Biochemist: The target is an EVE domain-containing protein from Gemmatimonadetes: MPVEITGYWLAKTEPHVYSIDDLARDGETEWDGVRNYQVRNFMRDRMNPGEKILVYHSNTRVLGVYGVAEVVGPAHPDSTQFDPDSHHFDPKSSREEPRWWCPDFRYVETFGTPVTRQMMKETAGLEAINVMKRGMRLSVMPVTEEEFEIILRLGRGE

The starting minibinder is: QDEERRILRGYSLEELFDLSKAARYRIAIQENFSPGSPEERAEARELYEQLSHEPAFEEVYYALARAERAFRRERRRAGLPEFSRAAFREYLA

Folding the sequences together gives this model.
């Protein structure tokens, strides 16, 4: 599936592992643990500092976009790939040629009311948004500028 | 945070290590990523199939994921790049 790069992103996270509230507490985090090559390529090669990310909560009762983050700095080697005790250990990766790269994300805002998956289904302009597509496996994906702005307005109650 | 450490202190380091192997299989399915030798992948799958049926699996899985992430954040801030089982055990204590 060809996915056009727009400078606006959506990233999925399981809130029981790392939520928008955890990001707000931390201010900034390494977006580590990605082990899909297409997503790694987005993060390593296509994300630029200052680009905005919709933070989507997956694998939870209320699916949807809960807030906004921002890309910080260029991508760097993912720290979890070298640790045998990590859930994300890759024994075939090496410090000389790291397989996995990730940026840091900075907290921007938490929505007063999450923009739920159901709300997105009912909203004009979101019909083609990548996160809603059947068979979408990417945990980080582009969204259009228009899609970003629509979700932002909904999340801010505008 | 204290709740996560309380949960994890109920498990031996070996049990937590087995849980980490099982988690890698779960991640492999989600990320379409198959690390290791065929034997290592089979071990991870078997552990996941055994452990995912335990009543406390989800609770321990998430507690471990959160604790490991917090631990790494602290070590990165302190300039300590090495992860170790001993240091992680002490962190949980």
């Amino acid at each position: 599936m060809p996915v056009e790069i727009t400078g606006y992103w959506l990233a999925k996270t399981e809130p029981h592992v790392y939520s928008i509230d955890d990001l707000a507490r931390d201010g900034e985090t390494e977006w580590d643990g990605v082990r899909n090559y297409q997503v790694r390529n987005f993060m390593r090669d296509r994300m630029n500092p200052g680009e905005k990310i919709l933070v989507y909560h997956s694998n939870t009762r209320v699916l949807g976009v809960y807030g906004v983050a921002e890309v910080v700095g260029p991508a760097h080697p993912d720290s979890t790939q070298f640790d045998p005790d990590s859930h994300h250990f890759d024994p075939k990766s090496s410090r000389e040629e790291p397989r996995w790269w990730c940026p840091d994300f900075r907290y921007v805002e938490t929505f007063g009311t999450p923009v739920t998956r159901q709300m997105m289904k009912e909203t004009a302009g979101l019909e083609a948004i990548n996160v809603m597509k059947r068979g979408m496996r990417l945990s980080v994906m582009p969204v259009t500028e228009e899609e970003f702005e629509i979700i932002l307005r909904l999340g801010r109650g505008e | 945070q204290d709740e996560e450490r309380r949960i994890l202190r109920g498990y031996s380091l070996e049990e937590l290590f087995d849980l980490s192997k099982a988690a890698r299989y779960r991640i492999a399915i989600q990320e379409n990523f198959s690390p290791g030798s065929p034997e290592e992948r089979a071990e991870a799958r078997e552990l996941y199939e055994q452990l995912s049926h335990e009543p406390a699996f989800e609770e321990v899985y998430y507690a471990l994921a959160r604790a490991e992430r917090a631990f790494r954040r602290e070590r990165r801030r302190a300039g300590l790049p090495e992860f170790s089982r001993a240091a992680f055990r002490e962190y949980l204590a």

Structural biologist: All the structures and binding effects we discuss are computed predictions, not experimental measurements.

Biochemist: Do E31D and F33E together weaken or strengthen the binder's grip?

Structural biologist: Neither, the predicted grip is essentially unchanged. In the binder's helix 2, the shorter D31 still hydrogen-bonds with target N36 but stops resting against R35. In the following loop, F33 lies against target R35, D90 and W100, whereas E33 meets R35, N36 and Y37. The new contacts may offset the lost ones. The starting design remains the parent sequence, on which further changes are made.

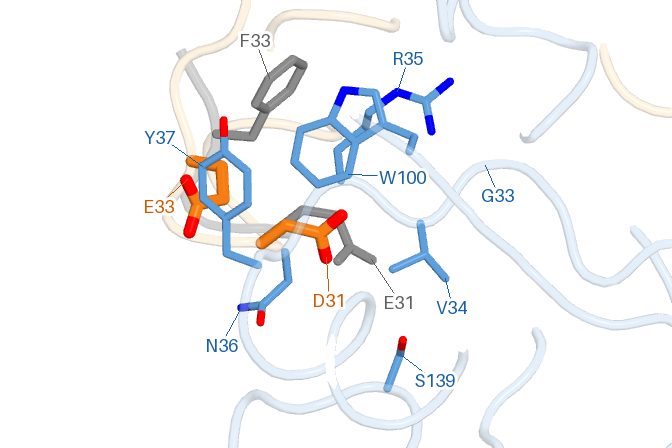
E31D and F33E near target R35, N36, Y37 and W100, with old side chains gray, new ones orange and target residues blue. Here and below, any dashes link polar atoms that lie close in one sampled model; the text goes by what most predictions agree on, which may be fewer bonds.

Biochemist: Would you rate E31D with S34D as positive, negative or null for affinity?

Structural biologist: Positive, by the prediction. The binder's loop residue S34 has no steady partner, but D34 forms a salt bridge with target K92. Binder D31 stays against target R35, without the old hydrogen bond to the N36 backbone. The new charge pair is a plausible cause, though neither change is tested alone. Both enter the parent sequence.

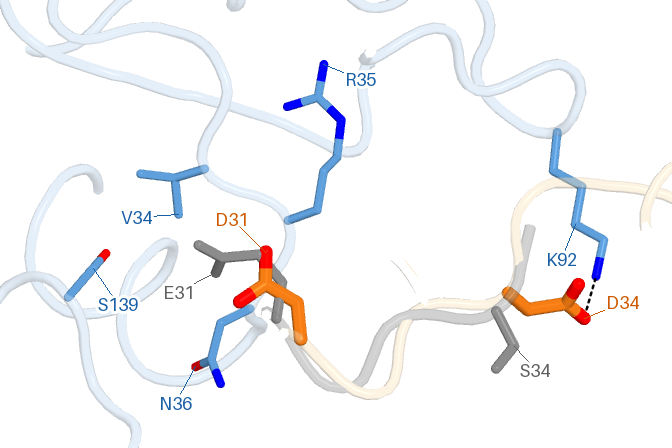
E31D and S34D near target R35, N36 and K92.

Biochemist: Would a D31Y design bind more weakly than the parent sequence, or more strongly?

Structural biologist: More weakly, the model suggests. The small, acidic D31 sits against the target's positive R35, and a bulky, neutral ring may suit that spot less well. This design has no reliable placement on the target, so I can't say what the tyrosine touches. D31 stays.

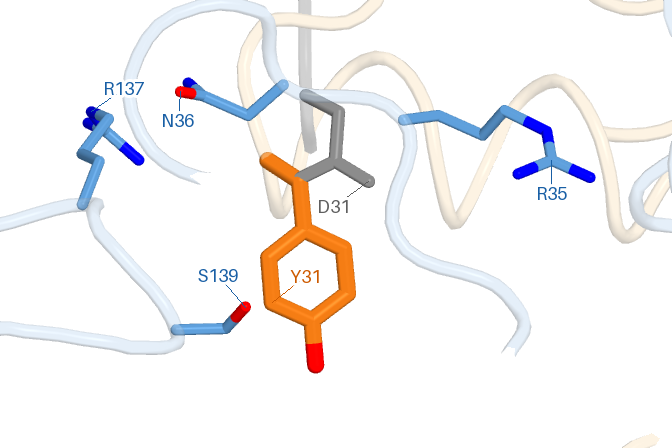
D31Y with target R35, N36, R137 and S139.

Biochemist: Does E68M loosen or tighten the grip?

Structural biologist: It tightens the predicted grip greatly. In the binder's helix 4, E68 only grazes target D85, S86 and H87, while M68 settles against D85. With target D83 also nearby, this is an acidic neighbourhood, and a flexible, uncharged side chain probably fills the space without the cost of another negative charge. Binder I27 also gains contact with target R35, and binder D31 with target N36. M68 joins the parent sequence.

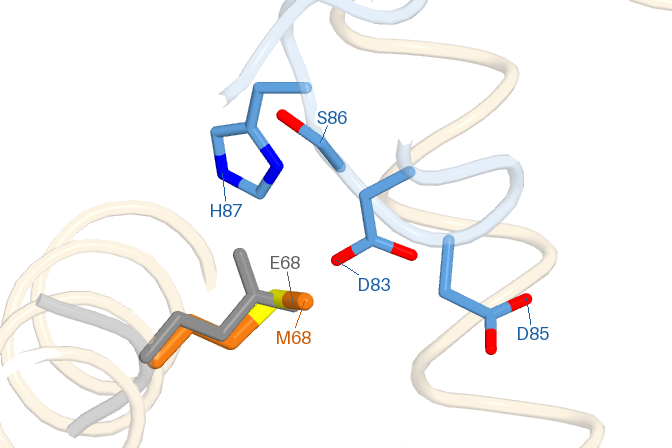
E68M beside target D83, D85, S86 and H87.

Biochemist: Is R66A positive, negative or null for affinity?

Structural biologist: Strongly negative, as modelled. From helix 4, the binder's R66 lies along target H16 and V17, hydrogen-bonds to the V17 backbone and forms a salt bridge with D22. Alanine has neither the reach nor the charge for this, which presumably outweighs any relief from repulsion by target R25. How the altered binder would sit is uncertain. R66 is kept.

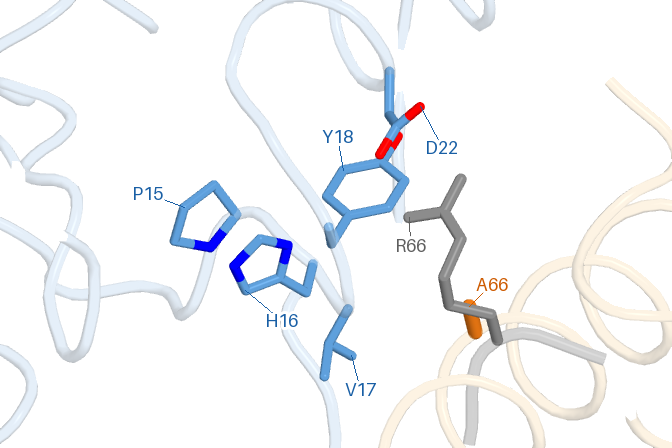
R66A with target H16, V17 and D22.

Biochemist: Would Y62R bind more weakly or more strongly than the parent sequence?

Structural biologist: Weaker binding is expected. The binder's Y62, also in helix 4, rests on target H16 and V17 and hydrogen-bonds to E14 and N59. Arginine preserves the packing but loses both hydrogen bonds, and no salt bridge with target E14 appears in their place. The rigid ring may position a polar group better than a flexible chain does. Y62 remains.

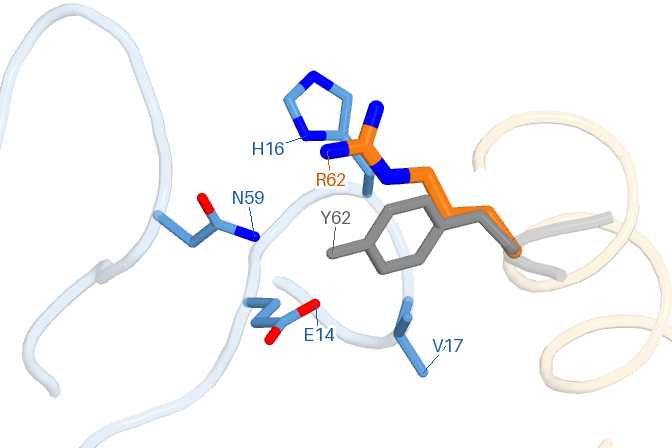
Y62R among target E14, H16, V17 and N59.

Biochemist: Could you tell me whether F33W weakens or strengthens the grip?

Structural biologist: It strengthens the computed grip. Tryptophan retains this loop position's contacts with target R35, D90 and W100, extends to H88 and F89, and adds a hydrogen bond to D90. Its larger ring system carries an NH donor that phenylalanine lacks, so both size and polarity probably help. W33 is carried into the parent sequence.

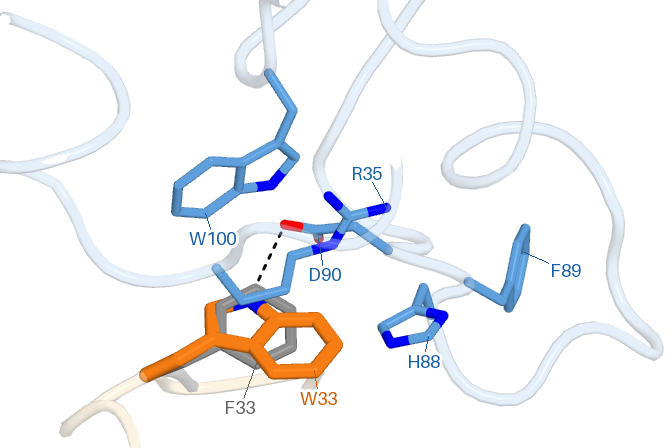
F33W with target R35, H88, F89, D90 and W100.

Biochemist: How do you rate R72E for affinity: positive, negative or null?

Structural biologist: Negative, by a large predicted margin. In the parent sequence, R72 of helix 4 forms a salt bridge with target D32 and a hydrogen bond with S79. Glutamate gives up both and brings a negative charge close to target D83. Trading attraction for repulsion is the likely problem, and binder Y61 also loses contact with target H87. R72 stays.

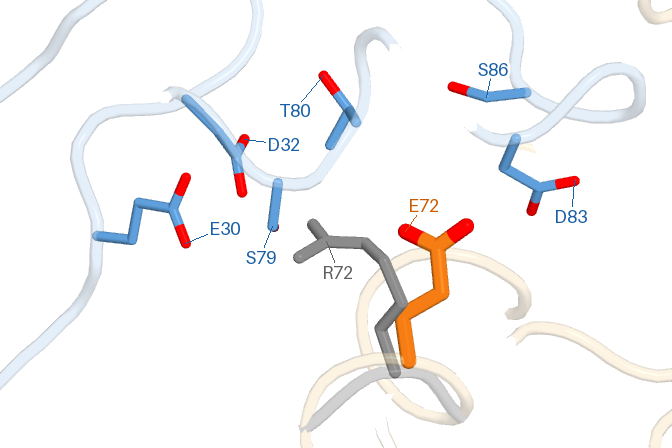
R72E near target D32, S79 and D83.

Biochemist: Would D31Y and R72E together bind more weakly than the parent sequence, or more strongly?

Structural biologist: Much more weakly, according to the prediction. The changes replace binder D31, which touches target R35 and N36, and the arginine that pairs with target D32. No dependable bound arrangement emerges, so the new contacts are unknown. Each change is unfavorable alone, and there is no sign that one rescues the other. Neither is adopted.

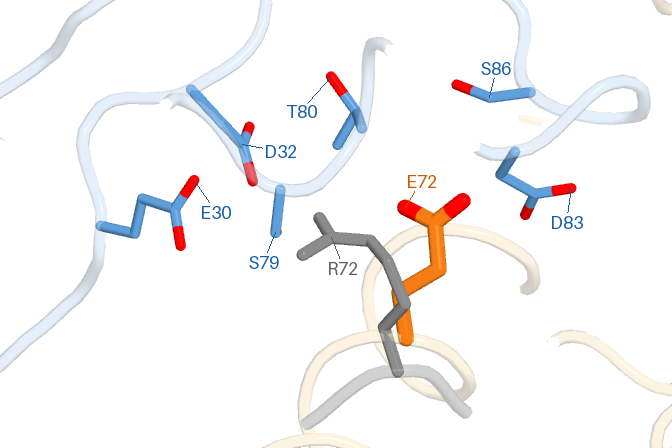
R72E, from the design that also carries D31Y, with target E30, D32, S79 and D83.

Biochemist: What do W33Q and M68Y together do to the grip?

Structural biologist: They weaken the modelled grip severely. Of the tryptophan's target partners, Q33 retains only R35, and the neighbouring binder D34 loses its salt bridge with target K92. Binder Y68 actually gains contacts, lying against target D83, D85 and S86 and hydrogen-bonding to D83. I suspect the losses around the binder's loop, but the paired changes don't reveal whether the tyrosine helps or hurts. The parent sequence stands.

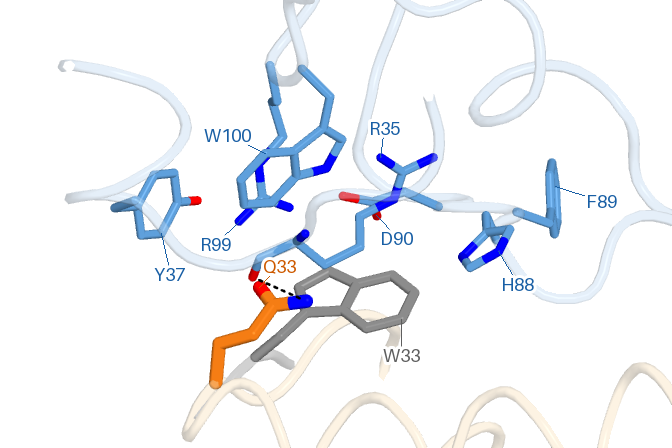
W33Q with target R35, H88, F89, D90 and W100.

Biochemist: Positive, negative or null for F17H?

Structural biologist: Null, as far as predicted affinity goes. In helix 2, the binder's F17 leans on target D85, and histidine hydrogen-bonds to it instead. Elsewhere, binder D34 gains a backbone hydrogen bond to target K92, while binder R85 loses its packing against target D85. These exchanges seem to balance, and F17 is retained.

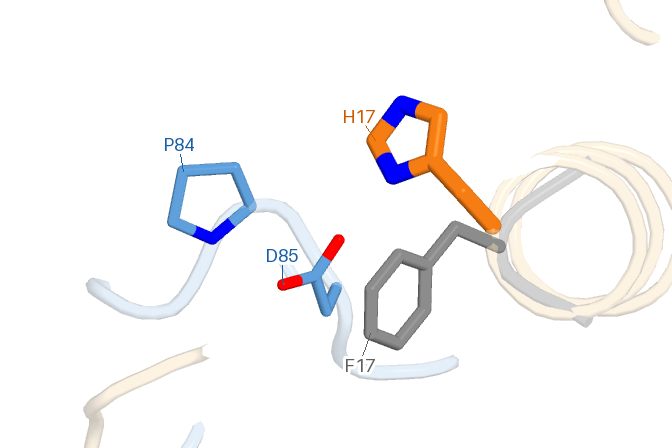
F17H beside target P84 and D85.

Biochemist: Would a design with F17Y and M68F be a weaker or a stronger binder?

Structural biologist: A far weaker one, in the model. Binder F17 and M68 both touch target D85, and both replacements add bulk, so crowding is conceivable. But the design cannot be placed with confidence, leaving no contacts to test that idea or to single out either change. Both are set aside.

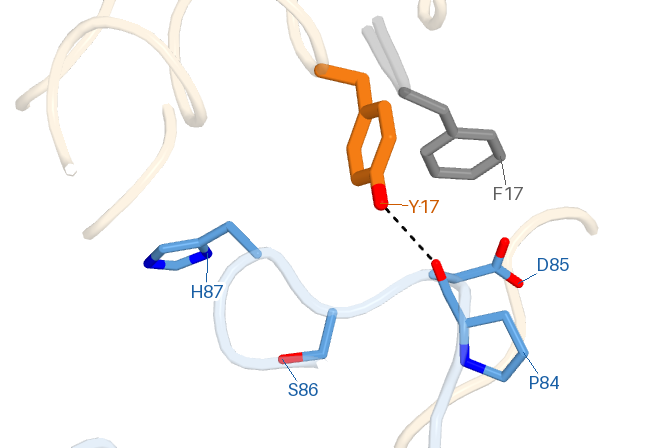
F17Y with target P84, D85, S86 and H87.

Biochemist: Do S20G and W33F weaken or strengthen the hold on the target?

Structural biologist: They weaken the predicted hold sharply. The binder's S20, in helix 2, hydrogen-bonds to target H87 and the D85 backbone, whereas glycine hardly reaches H87 and may also make the helix less stable. Binder F33 gives up target H88, F89 and the hydrogen bond to D90. That undoes an earlier gain, and the size of the drop suggests that losing the serine costs something too. S20 and W33 stay.

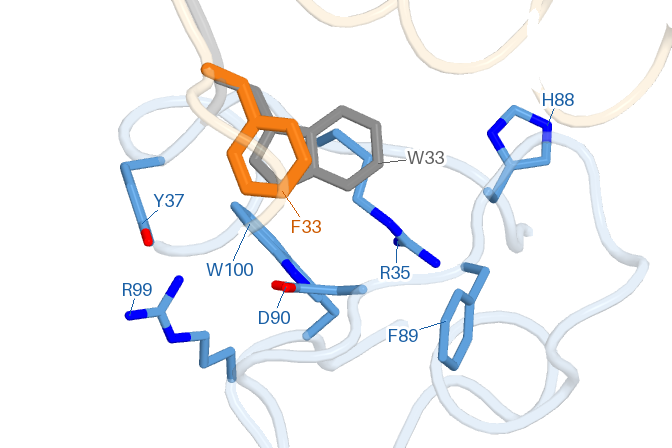
W33F near target R35, H88, F89, D90 and W100.

Biochemist: Would you call E82G positive, negative or null?

Structural biologist: Null, with about the same computed affinity. E82, in the binder's loop after helix 4, hydrogen-bonds to target S79, and glycine makes no lasting contact. That bond comes and goes in other designs, so it probably contributes little. The parent sequence keeps E82.

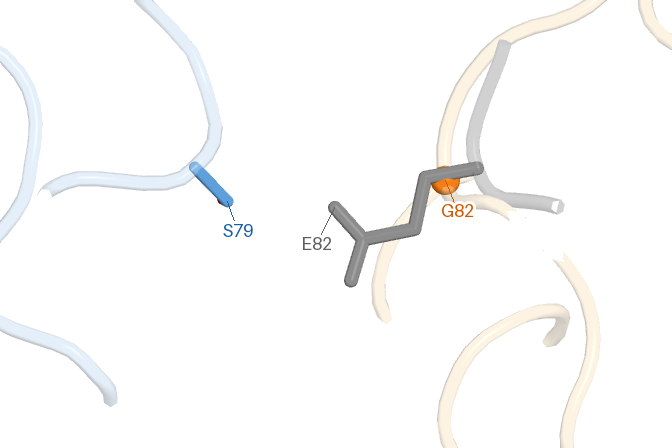
E82G beside target S79.

Biochemist: Would R24V with D31P bind more weakly than the parent sequence, or more strongly?

Structural biologist: Much weaker binding is predicted. The binder's R24 hydrogen-bonds to the backbone of target P84 and S86 and lies against H87 and F89. Valine's short side chain cannot make such bonds, and proline may distort the end of helix 2, where binder D31 meets target R35 and N36. Either could be responsible, and there is no trustworthy model of this complex to consult. Neither change is kept.

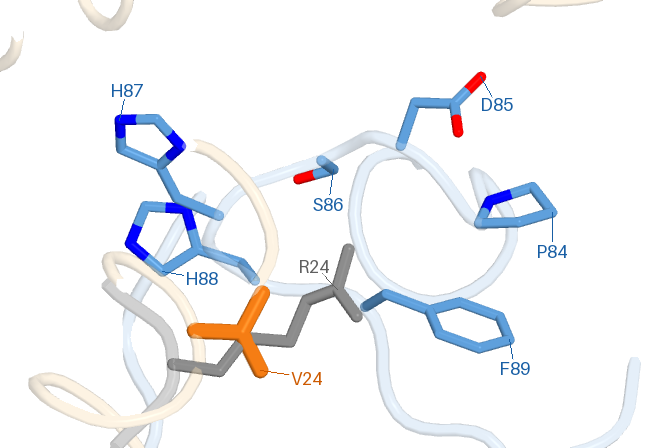
R24V, overlaid on the parent sequence's pose, with target P84, S86, H87 and F89.

Biochemist: Which design comes out best overall?

Structural biologist: The one carrying E31D, F33W, S34D and E68M. It is predicted to bind far better than the starting design, and its interface is modelled with confidence.

Its sequence is: QDEERRILRGYSLEELFDLSKAARYRIAIQDNWDPGSPEERAEARELYEQLSHEPAFEEVYYALARAMRAFRRERRRAGLPEFSRAAFREYLA

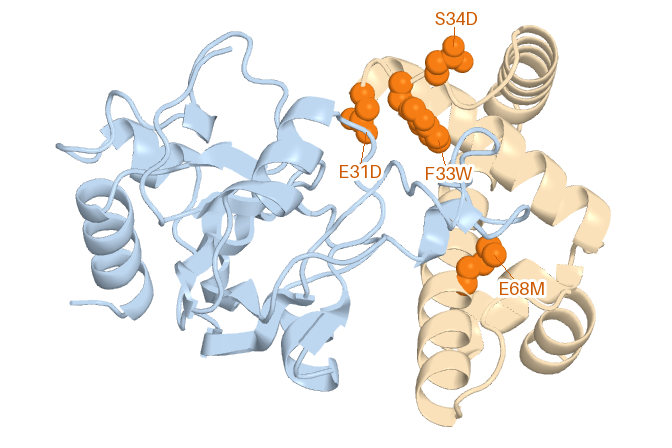
The whole final complex, with the target pale blue, the binder pale orange and the side chains changed by E31D, F33W, S34D and E68M as orange spheres.

Biochemist: So what does this target want from a binder?

Structural biologist: The predictions favor arginines along helix 4 facing the target's acidic residues: binder R66 with target D22, and binder R72 with target D32. Binder R69, R73 and R76 form similar salt bridges, though no change tests them. On the same helix, tyrosine is favored at 62 for packing and hydrogen bonding, and uncharged, flexible methionine at 68, against target D85.

In the loop after helix 2, they favor tryptophan at 33, a large ring that can also donate a hydrogen bond. Aspartates at 31 and 34, facing target R35 and K92, are favored as a pair. Binder S20 and R24 hold the target's loop around H87 and look worth preserving, although that evidence comes from combined changes. There is more freedom at binder positions 17 and 82, which accept histidine and glycine respectively.

The predictions argue against negative charge at 68 or 72, alanine at 66, arginine at 62 and a bulky ring at 31. Glycine or proline in helix 2 and aromatic rings at 68 also deserve caution, though they appear only alongside other changes.